The starting design is an antibody Fv modelled against an HTH dtxR-type domain-containing protein from Lachnospiraceae, with loops from both its heavy and light chains resting on the target.

Target sequence: MRRHKNEETESREDYLEAAYVLKLRKGYVRNAMICRYMGYSQASISVGIKMLREDGCLVRDSDGFLDITEKGETLAKKI

Starting design: VH: QVQLQQPGAELVKPGASVKLSCKASGYTKGVIKIHWVKQRPGHGLEWIGEIVLEYGLVNYNEKIQKKATLTADKSSSTAFMQLSSLTSEDSAVYYCARSNLDNVMDVWGAGTTVTVSS VL: DILLTQSPAILSVSPGERVSFSCRASQSAYSRLHWYQQRTNGSPRLLIKYASTLESGIPSRFSGSGSGTDFTLSINSVESEDIANYYCQQGLEYPRTFGSGTKLEIK

Predicted complex (target, then binder):
Amino acid sequence: MRRHKNEETESREDYLEAAYVLKLRKGYVRNAMICRYMGYSQASISVGIKMLREDGCLVRDSDGFLDITEKGETLAKKI
Amino acid sequence: QVQLQQPGAELVKPGASVKLSCKASGYTKGVIKIHWVKQRPGHGLEWIGEIVLEYGLVNYNEKIQKKATLTADKSSSTAFMQLSSLTSEDSAVYYCARSNLDNVMDVWGAGTTVTVSS
Amino acid sequence: DILLTQSPAILSVSPGERVSFSCRASQSAYSRLHWYQQRTNGSPRLLIKYASTLESGIPSRFSGSGSGTDFTLSINSVESEDIANYYCQQGLEYPRTFGSGTKLEIK
């Protein structure tokens, strides 16, 4: 059951979980894949991904691939 | 500091099966994937597949004849690869290699040499 | 599938020379291309990850460059311990694939 999305922290957790699941199943992850997975706008995904990068949970390379940091993995496993 | 332990050799008869083990030990952070790589004598490296130890999630190389079934025992940090219906073309060294989610194989086992002989 | 073509199959050089290994991908692997060394009777050993990042513990004489479809591994001054086979590997898509390898020999 998905948690109610009435807090910014909960939305960031959903984006992190999506990135984690996609990385496990596909071997790589980009913003467009997260948009398709979650059904959210590209603008919403960009904001959420930016917050996760600022929190040290994700990094993005120059080609737009997202990698999950050790901090991000730890947090994703608890979700 | 992660280490992967593999048995050194297996001698098996054609048509039989063999189950190879790869035990991960040492300090480990994050998700561990175990990759399996085949190398026949005088040949290069061929990726067989991978398994995520914590979840048992597998990905196989669909371009080659399926001989392998990957399993894992999370409690012992051990990955297994069962090879079935063995022929002489299955005689090879089989490596396991570790990665995290970045899929970079940064730690390799010493390999298990499988010899299929009558 | 991303097919990796390595050339040449054999490189023969003198100690101290600079040597370069070529790996070409059949379609873009971006920078998700890794290089491994395998000495005779040894296991593969990661040298370079993400096309150009030197793995910890690997001598600085090794370097990597390239992106997309053309990648190069270089040794700026070959030593006798560098006698080995060298493989590229793409880490972008499934199945993971390796190049056919280039054997380095010392004259």

Numbering is sequential along each chain. Antibody residues are marked heavy or light, and unmarked residues belong to the target. The heavy chain covers a helical surface: heavy V31, V52, Y55, L57 and L101 gather around the target's Y20 and L24, while heavy K29 and E54 form salt bridges with E70 and K77, respectively. The light chain lies alongside, with light Y30, R32 and L92 around the strand residue F65 and light Y94 against the K26 and G27 turn.

Every structure here, and every gain, loss or lack of change, is a computational estimate rather than a measurement. Each candidate is built on and compared with the template, the best design so far.

Heavy K29P is predicted to bind worse. The lysine, in CDR-H1, lies against E70 and pairs with its charge. Proline cannot form that salt bridge and also restricts the backbone. Either could matter, but the candidate has no reliable pose to show which.

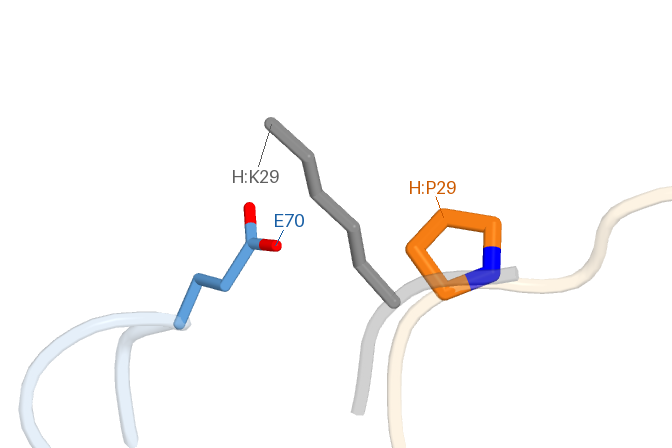
Heavy K29P near the target's E70, with the old side chain in gray, the new one in orange and target residues in blue. Only one of the repeated predictions is pictured each time, with dashes for its possible hydrogen bonds; the discussion ignores those that don't recur across predictions.

Heavy D102P is computed to be strongly unfavorable. This CDR-H3 aspartate only grazes K23, so there is little direct contact to lose. The candidate's placement is uncertain, and one possibility is that proline distorts the loop carrying heavy L101.

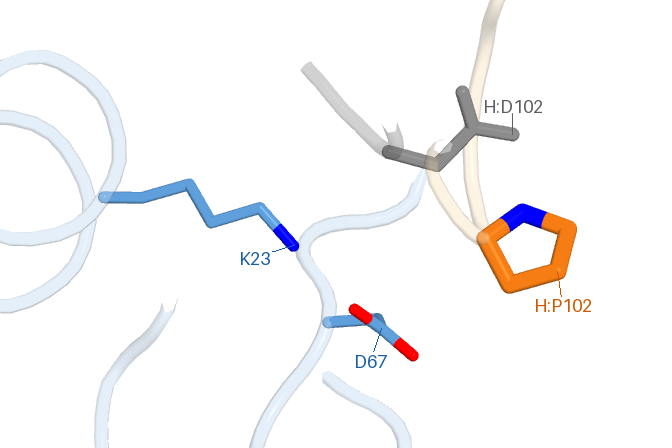
Heavy D102P with the target's K23 and D67.

With heavy V31Y, predicted binding is much worse. The CDR-H1 valine rests on Y20 while its backbone hydrogen-bonds to E73. A tyrosine ring may be too large for this space, although no dependable pose emerges to confirm it.

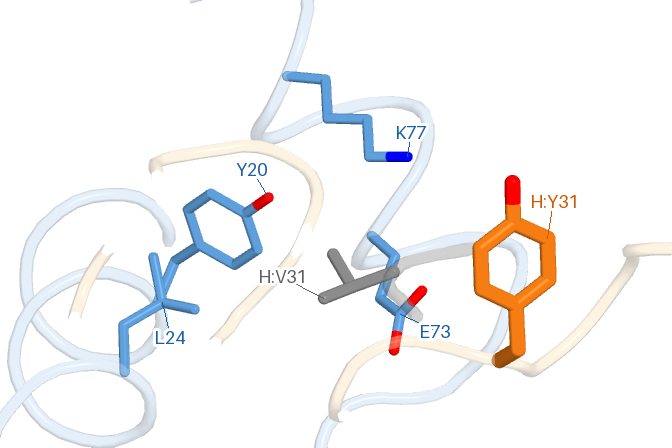
Heavy V31Y laid onto the template's pose, with the target's Y20, L24, E73 and K77.

The light Y30N swap is also predicted to bind much worse. In CDR-L1, the tyrosine spreads its ring over D63 and F65. Asparagine offers a much smaller, polar surface, which plausibly explains the loss, but its own contacts cannot be placed with confidence.

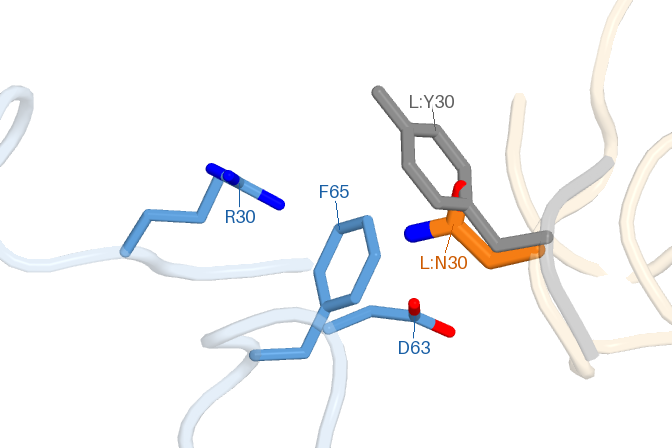
Light Y30N laid onto the template's pose, with the target's R30, D63 and F65.

Light Y94D/R96T, a double swap in CDR-L3, is computed to be highly unfavorable. The tyrosine covers K26 and G27, and the arginine just reaches G27. The pair removes a ring and makes the loop more negative, and with the pose unresolved, neither swap can be blamed alone.

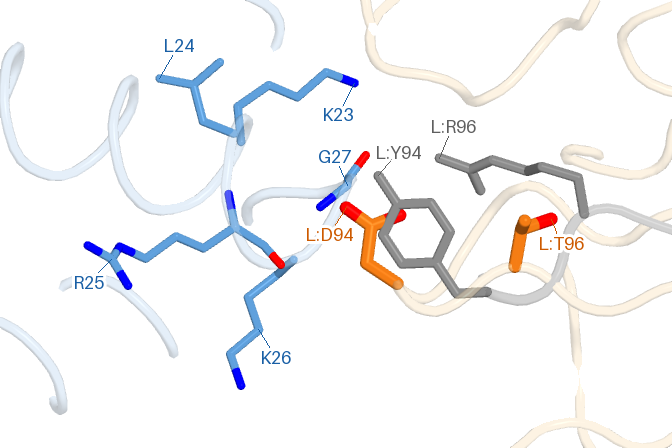
Light Y94D/R96T with the target's K23, L24, R25, K26 and G27.

Heavy Y55H/D102N is predicted to bind better and becomes the template. In CDR-H2, histidine keeps the tyrosine's hydrogen bond and packing with Y20 but gives up L24. Heavy N102 hydrogen-bonds to K23 and lies against D67, where the aspartate only brushed K23. A neutral amide may suit a spot flanked by opposite charges, since it can engage the lysine without repelling the acid. The backbone of heavy G30 also gains a hydrogen bond to K77. The credit belongs to both swaps together.

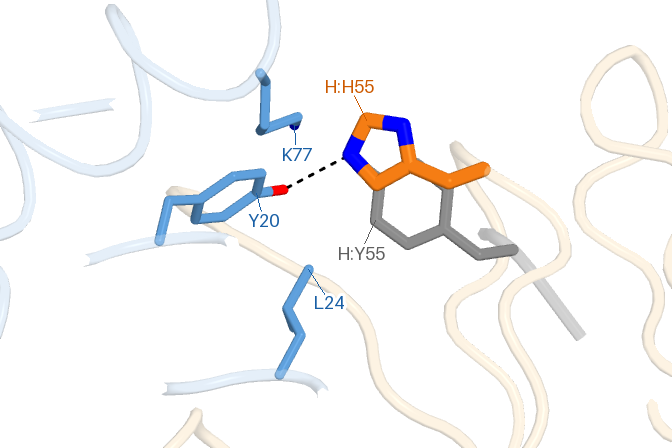
Heavy Y55H with the target's Y20, L24 and K77.

For heavy K29S/H55Y, the computed effect is strongly unfavorable. The restored tyrosine regains L24, but serine hardly reaches E70, where the lysine packed. Heavy G30 loses its bond to K77, and light Y94 slips off K26. Regaining L24 is evidently not enough, though the cost cannot be divided between the swaps.

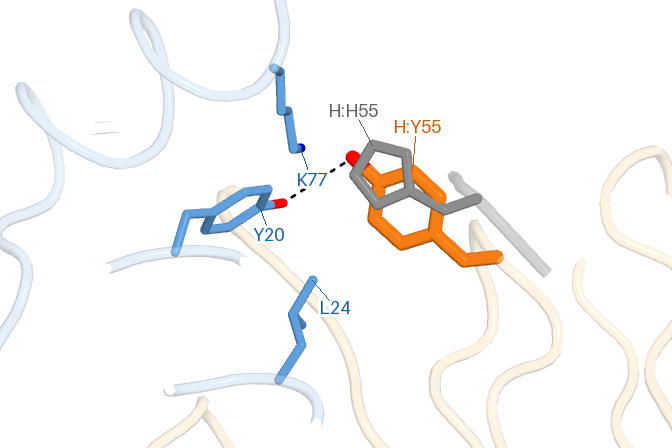
Heavy H55Y with the target's Y20, L24 and K77.

Heavy V31Q is predicted to bind worse. In this template the valine nestles among Y20, E73 and K77. Glutamine adds a hydrogen bond to Y20 and keeps the backbone bond to E73, but it no longer packs against E73 or K77, and the heavy G30 bond disappears. Taken with the tyrosine result, this suggests a site suited to a compact nonpolar side chain.

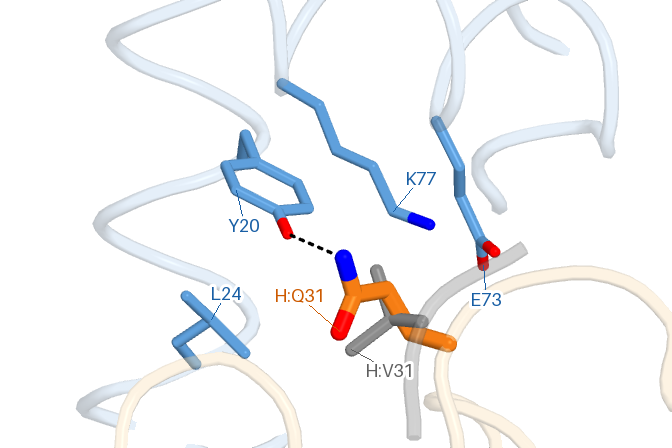
Heavy V31Q with the target's Y20, L24, E73 and K77.

Light Y94D on its own is computed to be about neutral. The ring's packing on R25 and K26 dwindles to a glancing contact, and heavy L101 leaves L24. Perhaps a negative charge near these basic residues offsets the lost surface. The earlier double swap may therefore have suffered from light R96T or from the combination, although its template was different. Light Y94 stays.

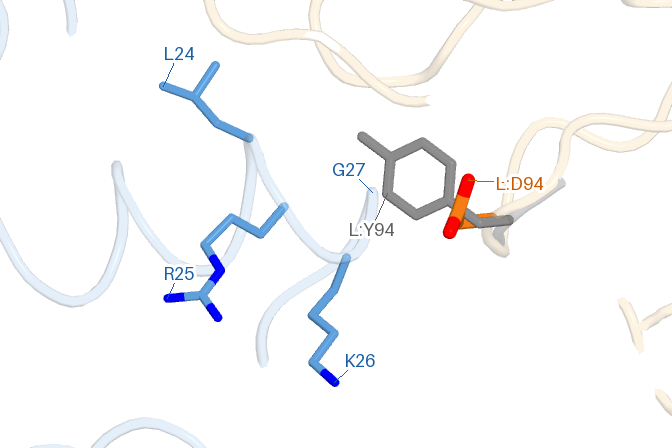
Light Y94D with the target's L24, R25, K26 and G27.

Light Y30S is predicted to bind far worse. Serine hydrogen-bonds to D63 and still touches F65, whereas tyrosine packs against both. Since asparagine also fares badly here, the broad aromatic face seems to be what counts, and a new hydrogen bond does not replace it.

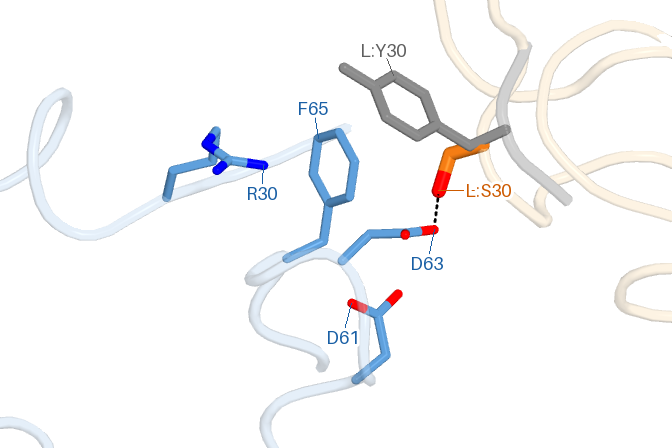
Light Y30S with the target's R30, D61, D63 and F65.

Heavy V52I leaves predicted binding essentially unchanged. The longer CDR-H2 side chain turns a marginal contact with L24 into real packing, while heavy G30 loses K77 and light Y94 loses K26. The local gain and those losses may cancel, and the template keeps its valine.

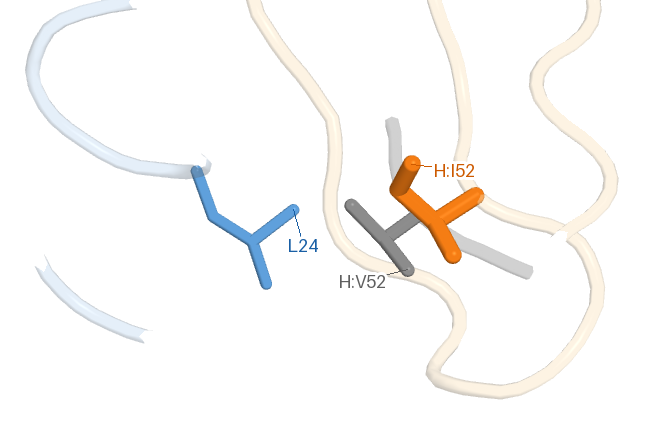
Heavy V52I with the target's L24.

The light L92A swap is computed to be very unfavorable. This CDR-L3 leucine lies against both Y28 and F65, and alanine makes no lasting contact with the target. The aromatic pair appears to need a hydrophobic partner long enough to reach it.

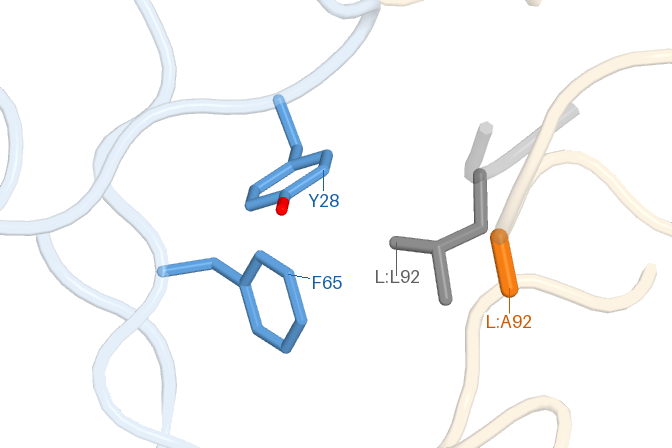
Light L92A with the target's Y28 and F65.

Heavy K29Y/G30T is predicted to bind worse. Tyrosine only skims E70, T74 and K77, in place of the lysine's packing on E70. Threonine takes up contact with E70 but lacks the glycine's backbone bond to K77. Loss of the positive charge or of glycine's flexibility could be responsible.

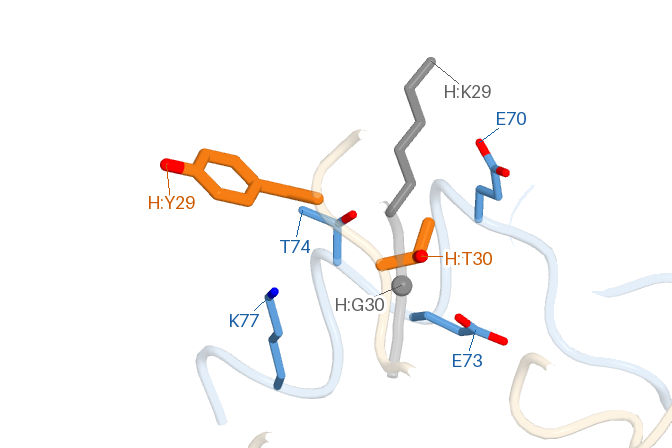
Heavy K29Y/G30T with the target's E70, E73, T74 and K77.

Heavy K33R/N102T is computed to be markedly unfavorable. In CDR-H1, where lysine had no stable contact, arginine packs on L24 and hydrogen-bonds to the backbone of K23 and L24. Heavy N103 also bonds to the G27 backbone. Threonine, however, loses the asparagine's bond to K23 and barely reaches D67, and heavy G30 releases K77. The new bonds apparently do not compensate, though neither swap is tested alone.

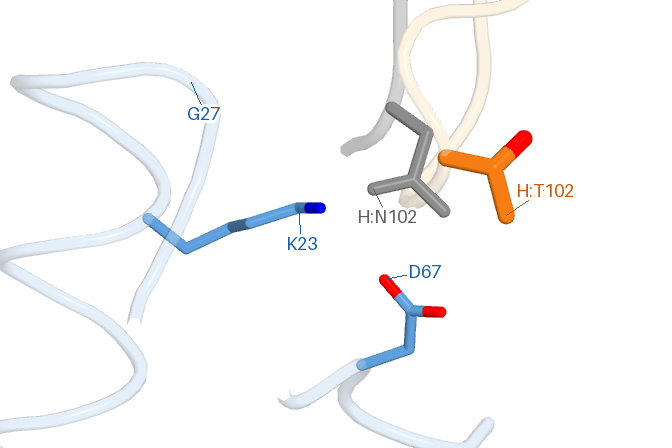
Heavy N102T with the target's K23, G27 and D67.

Predicted binding is far worse for heavy V52I/E54A, which yields no trustworthy pose. The isoleucine, beside L24, was neutral alone on this same template, so suspicion falls on the alanine or on its combination with isoleucine. Heavy E54 lies against K77, and alanine removes both its reach and its complementary charge.

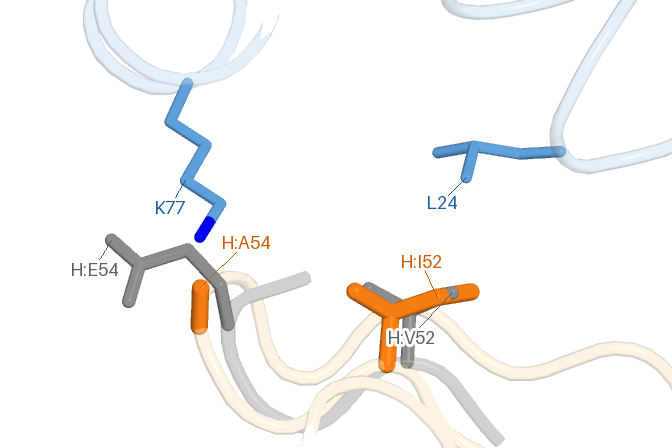
Heavy V52I/E54A with the target's L24 and K77.

Heavy E50I is computed to be favorable and is carried forward. The CDR-H2 glutamate has no consistent target contact, and isoleucine only brushes L24, so the benefit is probably indirect. Heavy K33 now forms a salt bridge with E73, heavy N59 bonds to the R25 backbone, and heavy L101 meets E70. Heavy V31 and L101 leave Y20, and heavy G30 leaves K77. Removing an unused acid near a hydrophobic patch may ease its burial and free heavy K33 to pair with the target.

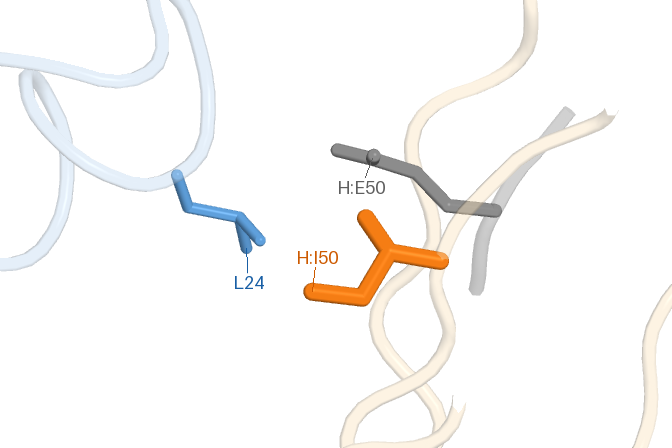
Heavy E50I with the target's L24.

Light R96L is predicted to bind better, and it joins the template. Arginine scarcely touches G27 and leucine has no persistent target contact, so the changes again lie elsewhere. Heavy L101 moves from E70 onto K23 and I68, and heavy N102 bonds to K23 once more, while heavy K29 leaves E70 and heavy L57 leaves L24. Shedding a positive charge near the target's basic stretch may help. Threonine also removed that charge, in a pair that fared badly, so leucine's nonpolar bulk or the newer template may matter too.

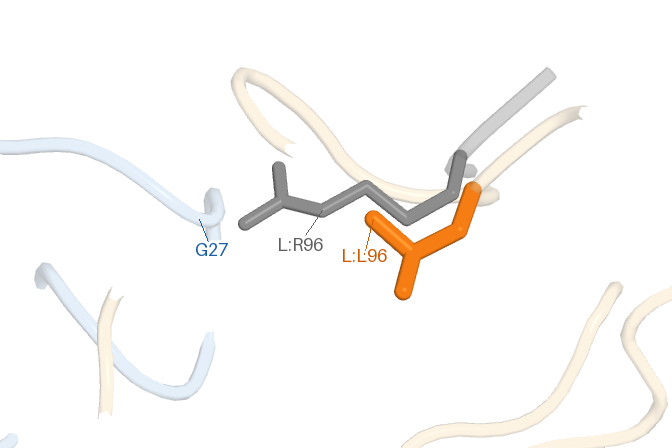
Light R96L with the target's G27.

Heavy N59F with light E93M is computed to be strongly unfavorable. The CDR-H2 asparagine hydrogen-bonds to the backbone of L24 and R25, which phenylalanine can only lie against. In CDR-L3, methionine packs on Y28 much as glutamate did. Heavy K29 and V31 recover contacts, but the heavy K33 salt bridge, heavy H55 packing on K77 and a light Y30 bond to R30 are lost. Unsatisfied backbone groups are a plausible cause, though the light swap may contribute.

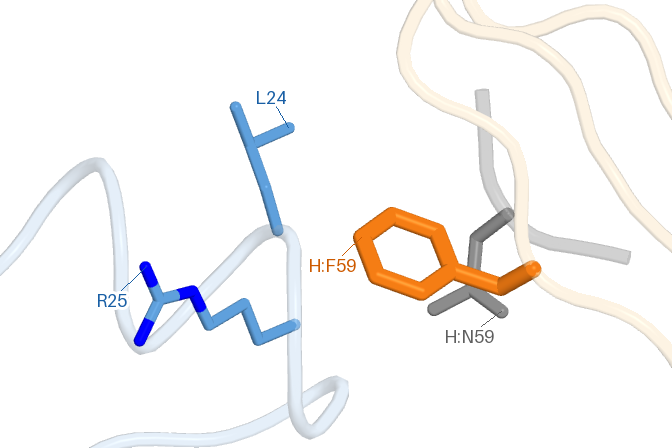
Heavy N59F with the target's L24 and R25.

The best design overall carries heavy E50I/Y55H/D102N and light R96L. It is predicted to bind far better than the start, and its interface is modelled with confidence.

Final design: VH: QVQLQQPGAELVKPGASVKLSCKASGYTKGVIKIHWVKQRPGHGLEWIGIIVLEHGLVNYNEKIQKKATLTADKSSSTAFMQLSSLTSEDSAVYYCARSNLNNVMDVWGAGTTVTVSS VL: DILLTQSPAILSVSPGERVSFSCRASQSAYSRLHWYQQRTNGSPRLLIKYASTLESGIPSRFSGSGSGTDFTLSINSVESEDIANYYCQQGLEYPLTFGSGTKLEIK

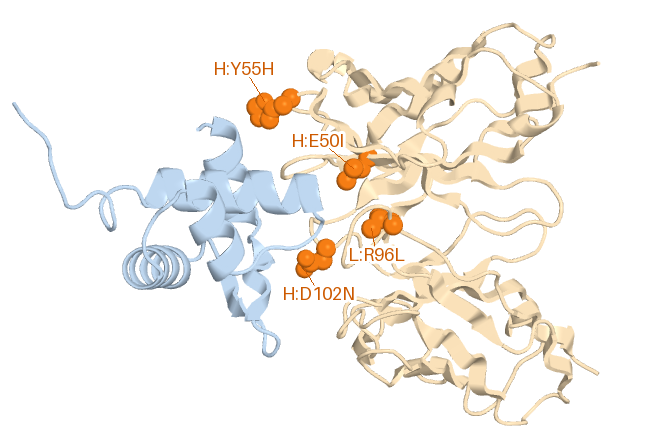
The whole final complex, with the target in pale blue, the binder in pale orange and the side chains that differ from the start as orange spheres.

On this target, the predictions favor an aromatic ring at light 30 over D63 and F65, and a substantial hydrophobic side chain at light 92 against Y28 and F65. Along the helices they favor a compact valine at heavy 31, lysine at heavy 33 for E73, and glutamate at heavy 54 for K77, which heavy H55 also engages in the final model. Asparagines fit at heavy 59, facing the L24 and R25 backbone, and at heavy 102, between K23 and D67, although the evidence for these and for heavy 33, 54 and 55 comes from paired swaps. Heavy L101, against Y20, K23, I68 and E73, and light R32, paired with D61 and D67, also carry the modelled interface but are never varied.

At heavy 50 and light 96, nonpolar residues are preferred to charges with no partner on the target, while heavy 52 and light 94 show some tolerance. The predictions count against proline at heavy 29 or 102, larger side chains at heavy 31, and trimming the residues that cover F65, even in exchange for a new hydrogen bond.